# Reading an antibody interface, one mutation at a time

The target is a protein from a Latescibacteria bacterium, or possibly one domain of it, containing a class 1 helix-hairpin-helix DNA-binding motif.

Target sequence: MIRAVEPPPADTISRKAPWGRLDLNRATEEELKDLPRIGPELARRIVSYRRENGPFRSVDDLLKVKGIGPKTLKQIRPFVEVAGK

The binder is an antibody Fv with a heavy chain (HC) and a light chain (LC), each numbered sequentially.

Starting design: VH: QVQLLESGGKLVKPGGSLRLSCAASGFTYSNNQDIWIRQAPGKGLEWISYISSSGSNKIYADSLMGRFTISRDNAKNSLYLQMNSLRTEDTAVYYCARRLPFLRLYLRGEEEILHWGQGTLVTVSS VL: DIVMTQSPLSLPVTPGEPASISCRSSQSLVDFFGYDQLEWYLQKPGQSPQLLIYLATKRASGVPDRFSGSGSGTDFTLKISRVEAEDAGVYYCMQLLQIPVTFGGGTKVEIK

A model of the two together, with the target as the first chain:
């Protein structure tokens, strides 16, 4: 038996969290252009991707955006998150 | 120039309810994370709640015992704190605060990444 | 939670003399980028806290050069080289590394 009583659900979140990252699913083109290696063209592609394919499920989904490879992702990763996990 | 302005603080009786508002203006970034901080008279600063930029993630101090609810309305650029079952120990000045993302600090030179409101006084007394 | 321990609690100072305030965190405040997410604030009576120092050591714009921050990791110090009357108030350290945001207990600086 793992637990007799569980706390209430989904909007109850861990009390401890790192913060200060840009939420990829809410970032505007202007906000995205502040990221390393992300110019106007790539920022537009990121916004278009999530509009056409639905929200990013993880930061790794950026690899599905044309022009974003592993090297660019490594440089962006510290600044971004997918909130709501 | 950015600004946060709290409102709604007043005198209420124990067991009562009160809703605080925080109006944000002048922020050019929409991807911000917000918190409430309170300060009882003559006491230190206490973080009490957090909300993510989307509003989907909310975290509360254990001391609140489930009595408060944070929310935001991004269309109105506003943050709220619903306070229920108020106790005398909830008497405090309540501040809203807004945090800009790390990239503003490290890549754009923004030194004040946590912006504070002016505070609103809540008094819980018979 | 990251516990912030600040000393002294009260610091009476003669104008023109130095002041030193200590802040210790229960764990490192160094972020992914190698910077200490530690800020110092001054709260004057009736006002909201005002930023003095960010990233542990950097003076905010408009803050006089008599204020300096030092330290890294878990041990931090705020120094005022020559205290002036307008420096009176309560000083707080705050960690901004993670939620919950936590504060030192405050140091009340009084001008004698």
């Amino acid at each position: 038996m793992i637990r007799a009583v569980e706390p209430p659900p989904a909007d109850t979140i861990s009390r401890k969290a790192p913060w200060g990252r840009l939420d990829l699913n809410r970032a505007t083109e202007e906000e995205l252009k502040d990221l390393p290696r992300i110019g106007p063209e790539l920022a537009r592609r990121i916004v278009s991707y999530r509009r056409e394919n639905g929200p990013f499920r993880s930061v790794d989904d950026l690899l599905k955006v044309k022009g974003i490879g592993p090297k660019t992702l490594k440089q962006i990763r510290p600044f971004v998150e997918v909130a709501g996990k | 120039q950015v600004q946060l302005l709290e409102s709604g603080g007043k005198l209420v009786k124990p067991g009562g309810s009160l809703r605080l508002s925080c109006a944000a203006s002048g922020f050019t970034y929409s991807n911000n994370q917000d918190i409430w901080i309170r300060q009882a008279p003559g006491k230190g600063l206490e973080w009490i709640s957090y909300i993510s930029s989307s509003g989907s993630n909310k975290i509360y101090a254990d001391s609140l015992m489930g009595r408060f609810t944070i929310s935001r309305d991004n269309a109105k650029n506003s943050l709220y704190l619903q306070m229920n079952s108020l106790r005398t120990e909830d008497t405090a000045v309540y501040y809203c605060a807004r945090r800009l993302p790390f990239l503003r600090l490290y890549l754009r030179g923004e030194e004040e990444i946590l912006h504070w409101g002016q505070g609103t006084l809540v008094t819980v007394s018979s | 939670d990251i516990v912030m321990t600040q000393s002294p609690l009260s610091l009476p100072v003669t104008p023109g003399e130095p002041a030193s305030i200590s802040c210790r965190s229960s764990q490192s405040l160094v972020d992914f980028f190698g910077y200490d997410q530690l800020e110092w604030y001054l709260q004057k009576p009736g006002q909201s806290p005002q930023l003095l120092i960010y990233l542990a050591t950097k003076r905010a714009s408009g803050v006089p050069d008599r204020f300096s921050g030092s330290g890294s990791g878990t041990d931090f110090t705020l120094k005022i080289s020559r205290v002036e009357a307008e420096d009176a108030g309560v000083y707080y350290c705050m960690q901004l590394l993670q939620i919950p945001v936590t504060f030192g207990g405050g140091t009340k600086v009084e001008i004698k």

The site takes in the target's loop around Trp19, a helical stretch bearing Glu31 and Asp34, and the nonpolar pair Pro78 and Phe79. All structures and outcomes here are computed, not measured. Each round tests one mutation against the incumbent, the best design so far.

## HC Phe102 to Pro

In CDR-H3, Phe102 lies against target Trp19 and Gly20, sharing a backbone hydrogen bond with the latter. What is your verdict on proline: a help, a hindrance, or neither?

A hindrance, the prediction says. Proline still touches Gly20 but loses both Trp19 and the hydrogen bond. Having neither an aromatic ring nor a backbone NH probably costs it.

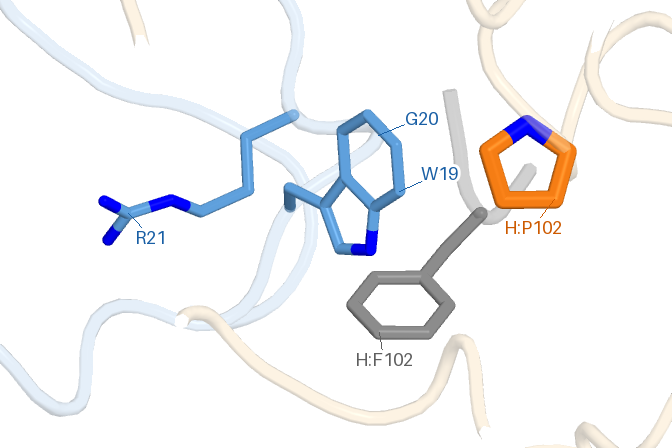
HC Phe102 to Pro beside target Trp19, Gly20 and Arg21, with the old side chain gray, the new one orange and target residues blue. Dashes in these pictures mark polar contacts in a single prediction; a bond that most other predictions lack is treated as absent in the text.

## HC Leu103 to Asp

Next along the loop, Leu103 nestles among target Leu22, Asp34, Leu35 and Phe79. Would aspartate make binding worse or better?

Far worse, by prediction. The variant cannot be placed reliably, so its contacts are unknown. Burying a negative charge in a greasy patch, beside another aspartate, is the likely trouble.

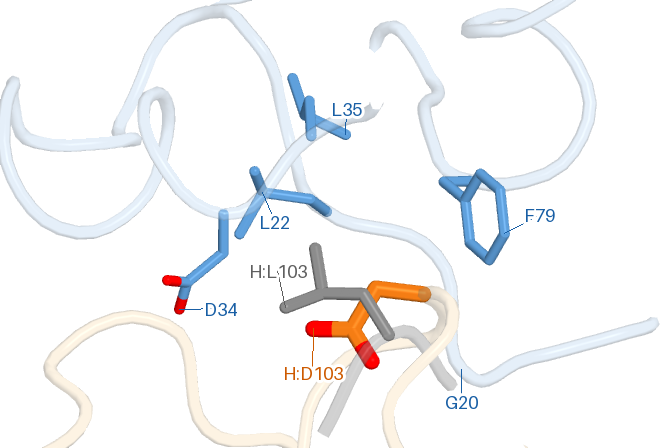
HC Leu103 to Asp, laid onto the earlier pose, with target Leu22, Asp34, Leu35 and Phe79.

## LC Leu96 to Lys

Leu96 in CDR-L3 rests on target Trp19 and hydrogen-bonds to it through the backbone. Does lysine give better affinity than the incumbent has?

No, predicted affinity is about equal. Both contacts survive, perhaps because lysine's hydrocarbon stem substitutes for leucine. Gains and losses elsewhere seem to cancel, and the starting design stays.

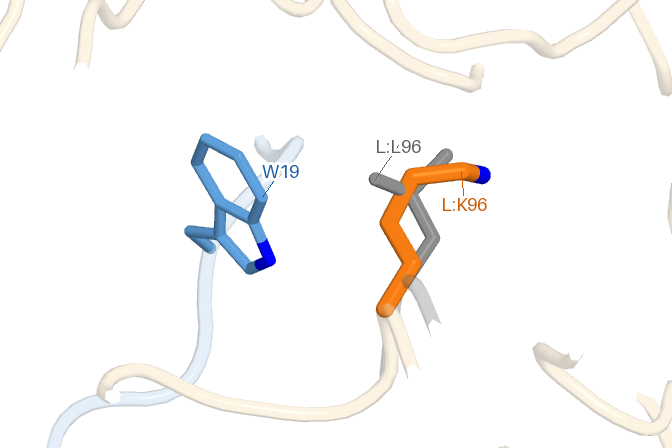
LC Leu96 to Lys beside target Trp19.

## LC Ile99 to Leu

Also in CDR-L3, Ile99 touches target Trp19 and makes a backbone hydrogen bond with target Ala17. Does the leucine variant bind more tightly or more loosely?

More tightly, as modelled, and it becomes the incumbent. Leucine keeps Trp19 but drops the Ala17 bond, while HC Arg108 gains one to the backbone of target Asp34. Moving the side chain's branch may improve the fit, though these contacts do not clearly explain the gain.

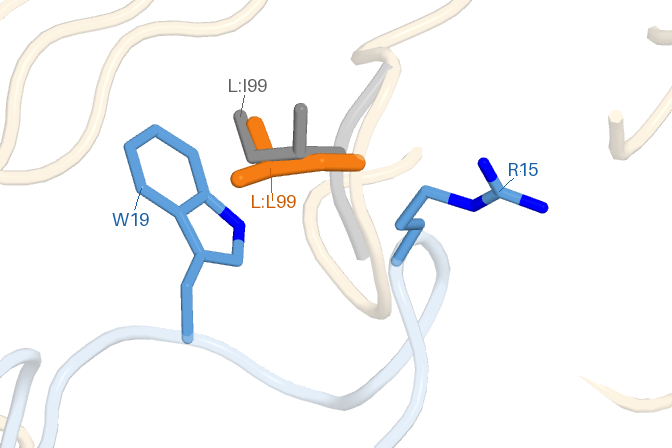
LC Ile99 to Leu, the old binder laid onto the new pose, with target Arg15 and Trp19.

## LC Leu96 to Thr

Back to Leu96, with its packing and backbone bond to target Trp19. Is threonine a help, a hindrance, or neither?

A large predicted help, and it is carried forward alongside LC Leu99. Threonine keeps the backbone bond and trades the packing for a side-chain hydrogen bond to Trp19; LC Phe33 also reaches target Pro18. A short polar group may suit the tryptophan's edge better than leucine or lysine does.

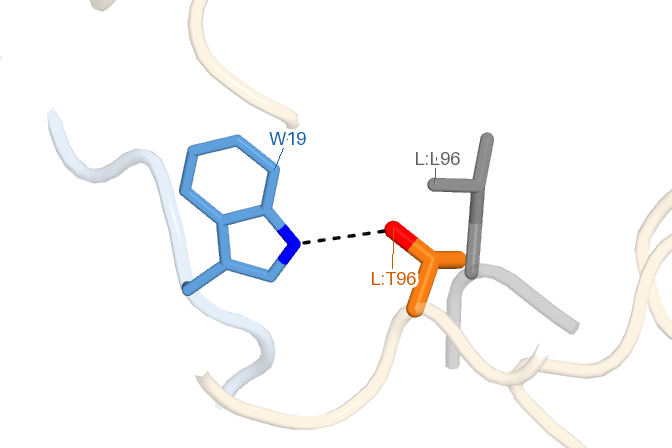
LC Leu96 to Thr beside target Trp19.

## HC Tyr106 to Arg

In the incumbent, Tyr106 of CDR-H3 leans on target Val5, and their backbones share a hydrogen bond. Would arginine be worse or better for binding?

The model says far worse. The binder shifts, arginine meets target Ile2 instead of Val5, and HC Tyr29 and Arg99 lose hydrogen bonds to target Asp34 and Trp19. This nonpolar stretch probably prefers a ring to a flexible, charged chain.

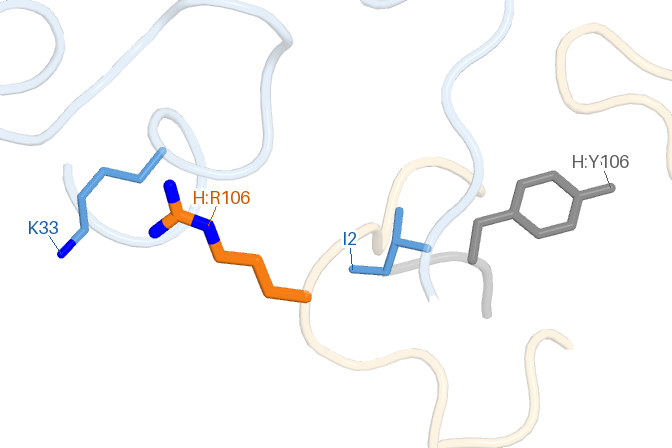
HC Tyr106 to Arg, the old binder laid onto the new pose, with target Ile2 and Lys33.

## LC Phe32 to Glu

Phe32 in CDR-L1 contacts target Pro8, Arg15, Lys16 and Pro78, with a backbone hydrogen bond to Lys16. Does glutamate improve on the incumbent's affinity?

No, computed affinity is poorer. Glutamate forms a salt bridge with target Arg21, but the pose moves and all the old contacts at this position go. One charge pair apparently cannot repay that much packing.

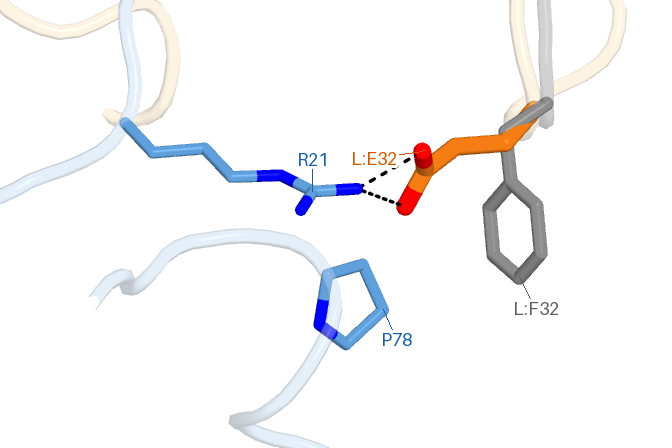
LC Phe32 to Glu, the old binder laid onto the new pose, with target Arg21 and Pro78.

## HC Ser54 to Gly

Ser54 in CDR-H2 only grazes target Asp23 and Arg26. Can you tell whether glycine binds more tightly or more loosely?

Neither; it is expected to bind about as well, so serine stays. Glycine still brushes Arg26, and HC Ser56 gains a bond to the backbone of target Gly84. The serine side chain seems to contribute little.

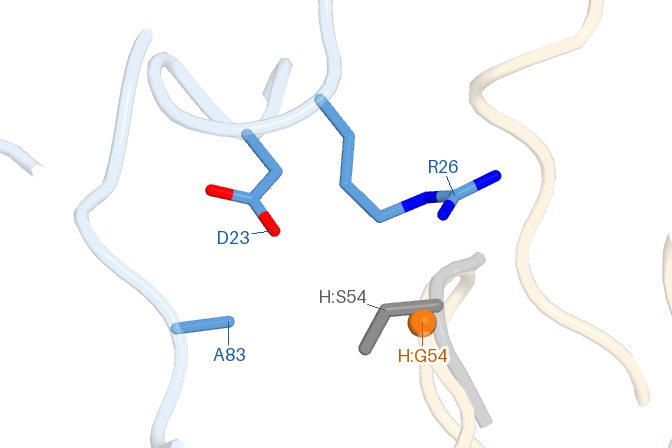
HC Ser54 to Gly with target Asp23, Arg26 and Ala83.

## LC Tyr35 to Ile

Tyr35 of CDR-L1 sits against target Val5. How do you judge isoleucine: help, hindrance, or neither?

Neither, really, in the prediction, and tyrosine remains. Isoleucine makes no lasting contact, suggesting that this touch on Val5 is dispensable. The LC Thr96 side-chain bond and the LC Phe33 contact with target Pro18 also vanish, so they may not fully explain threonine's earlier gain.

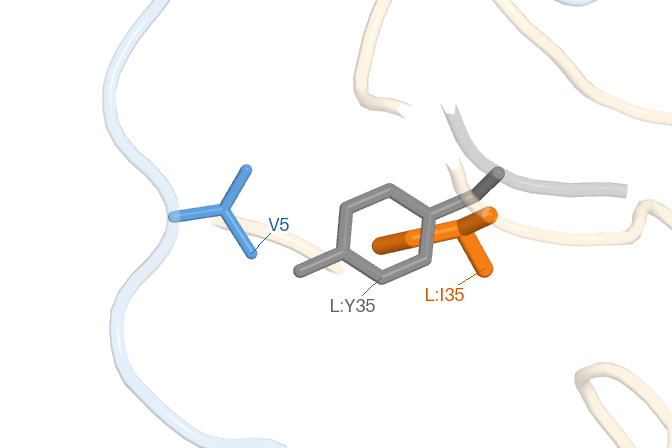
LC Tyr35 to Ile beside target Val5.

## LC Gln98 to Glu

Gln98 in CDR-L3 makes only glancing contact with target Trp19. Would glutamate leave binding worse or better?

Neither, as computed, and the incumbent stands. Glutamate lies against target Lys16 and forms a salt bridge with it. The attraction may only just cover the cost of taking both charges away from water.

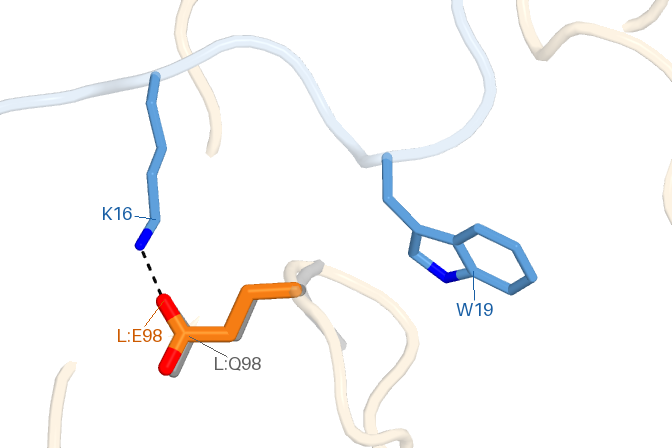
LC Gln98 to Glu with target Lys16 and Trp19.

## LC Phe32 to Ile

We return to Phe32, amid target Pro8, Arg15, Lys16 and Pro78. Does isoleucine offer better affinity than the incumbent?

Yes, better predicted affinity, and it joins LC Thr96 and Leu99 in a new incumbent. Isoleucine keeps the first three contacts and the Lys16 backbone bond, exchanging Pro78 for target Ala17. Taken with glutamate, this suggests a position that needs nonpolar packing, with a compact shape fitting the loop better than a ring.

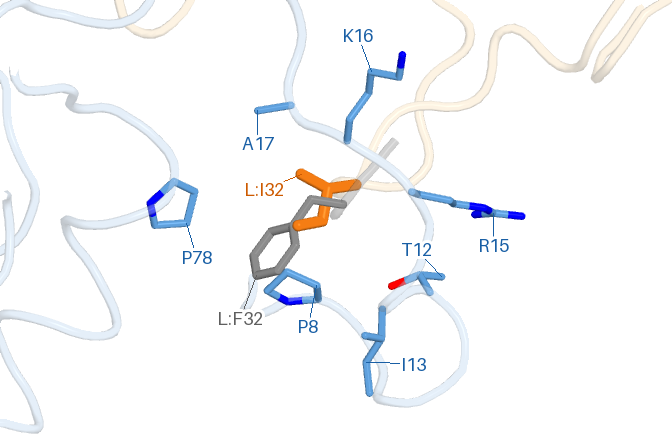
LC Phe32 to Ile with target Pro8, Arg15, Lys16, Ala17 and Pro78.

## HC Phe102 to Ser

Phe102 now contacts target Ala17, Pro18, Gly20, Arg21 and Phe79, still with its backbone bond to Gly20. Will the serine variant hold more tightly or more loosely?

Much more loosely, the model predicts. The backbone bond survives, but the packing disappears. Since proline also fell short, the large ring itself probably matters.

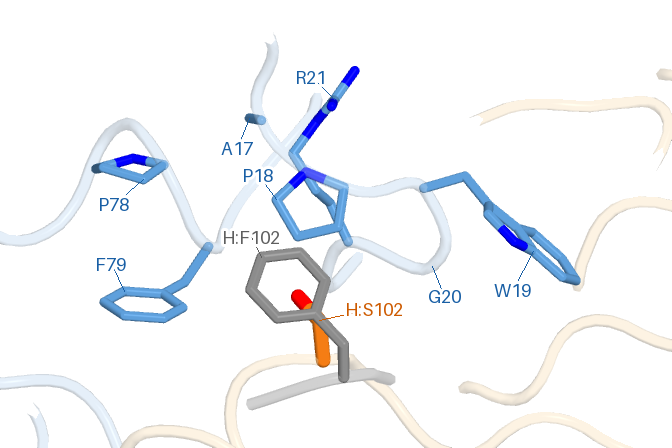
HC Phe102 to Ser with target Ala17 through Arg21, Pro78 and Phe79.

## LC Leu99 to Phe

Leu99 rests against target Trp19. Your verdict on phenylalanine: a help, a hindrance, or neither?

A serious hindrance, by prediction. The ring touches both Trp19 and target Pro18, yet HC Arg99 loses its bond to the Trp19 backbone and HC Ser53 its bond to target Arg26. The extra bulk may unsettle a spot that accommodates isoleucine and favors leucine.

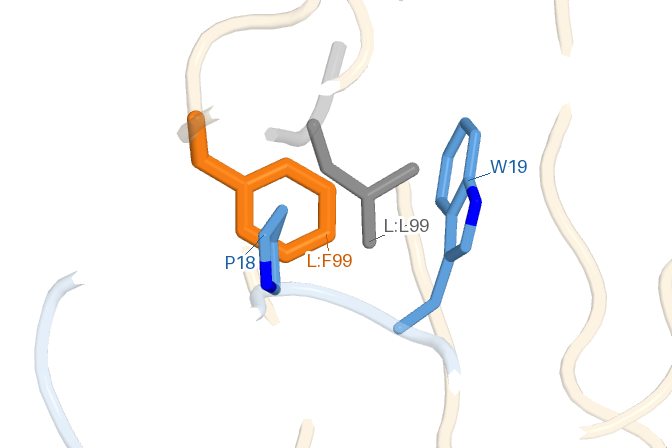
LC Leu99 to Phe with target Pro18 and Trp19.

## HC Ser54 to Gln

In this incumbent, Ser54 lies against target Arg26. Would glutamine make for worse binding or better?

Far worse, as modelled. Glutamine still meets Arg26, but the binder shifts, and HC Asn31 and Ser53 lose hydrogen bonds to target Asp23 and Arg26. Glycine was tolerated, so limited room is a plausible cause.

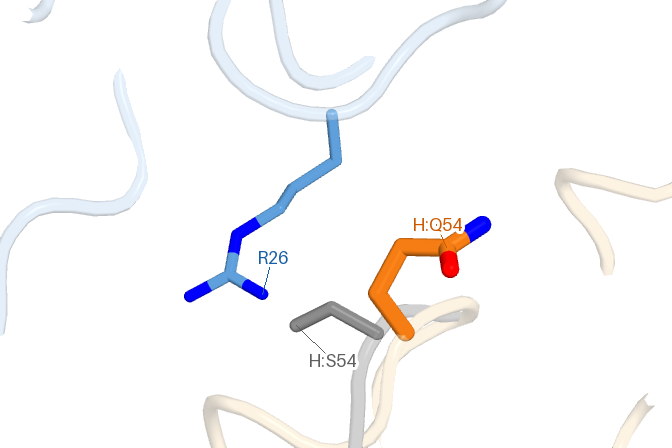
HC Ser54 to Gln, the old binder laid onto the new pose, with target Arg26.

## HC Asn31 to Tyr

Asn31 in CDR-H1 sits on target Leu22 and Asp23, bonding to the Asp23 backbone and, through its own backbone, to target Glu31. Does tyrosine bring better affinity?

No, predicted affinity is far poorer. Tyrosine keeps the packing, adds target Arg21, and bonds to the Arg21 backbone and target Glu81, but both original hydrogen bonds go. Asparagine's short reach probably fits in a way these replacements cannot match.

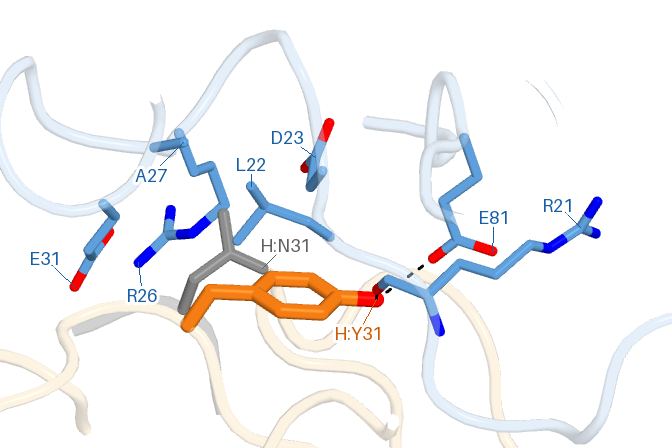
HC Asn31 to Tyr with target Arg21, Leu22, Asp23, Glu31 and Glu81.

## What this target wants

The best design carries LC Phe32 to Ile, Leu96 to Thr and Ile99 to Leu. It is predicted to bind far better than the start, with a confidently modelled interface.

Final design: VH: QVQLLESGGKLVKPGGSLRLSCAASGFTYSNNQDIWIRQAPGKGLEWISYISSSGSNKIYADSLMGRFTISRDNAKNSLYLQMNSLRTEDTAVYYCARRLPFLRLYLRGEEEILHWGQGTLVTVSS VL: DIVMTQSPLSLPVTPGEPASISCRSSQSLVDIFGYDQLEWYLQKPGQSPQLLIYLATKRASGVPDRFSGSGSGTDFTLKISRVEAEDAGVYYCMQTLQLPVTFGGGTKVEIK

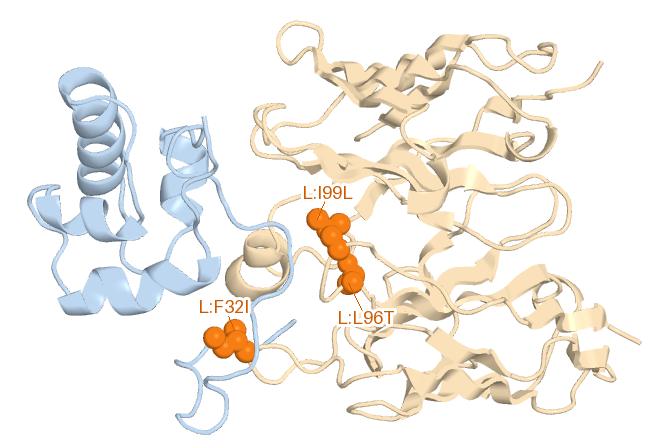
The whole final complex, target pale blue and binder pale orange, with side chains that differ from the start as orange spheres.

The predictions favor a close fit around target Trp19 and its loop: a small polar threonine at LC 96, leucine at LC 99, compact nonpolar isoleucine at LC 32, and an aromatic ring at HC 102. They also favor keeping HC Leu103 on the target's Leu22 and Phe79 patch, HC Tyr106 by target Val5, HC Asn31 with its hydrogen bonds, and a small residue at HC 54. The salt bridges from HC Arg104 and Arg108 to target Asp34 appear in both the starting and final models, though neither arginine is tested.

LC 35 and 98 look more forgiving. What the predictions discourage is charge in place of packing at HC 103, HC 106 or LC 32, loss of the ring at HC 102, and added bulk at HC 31, HC 54 or LC 99, even where it brings new contacts.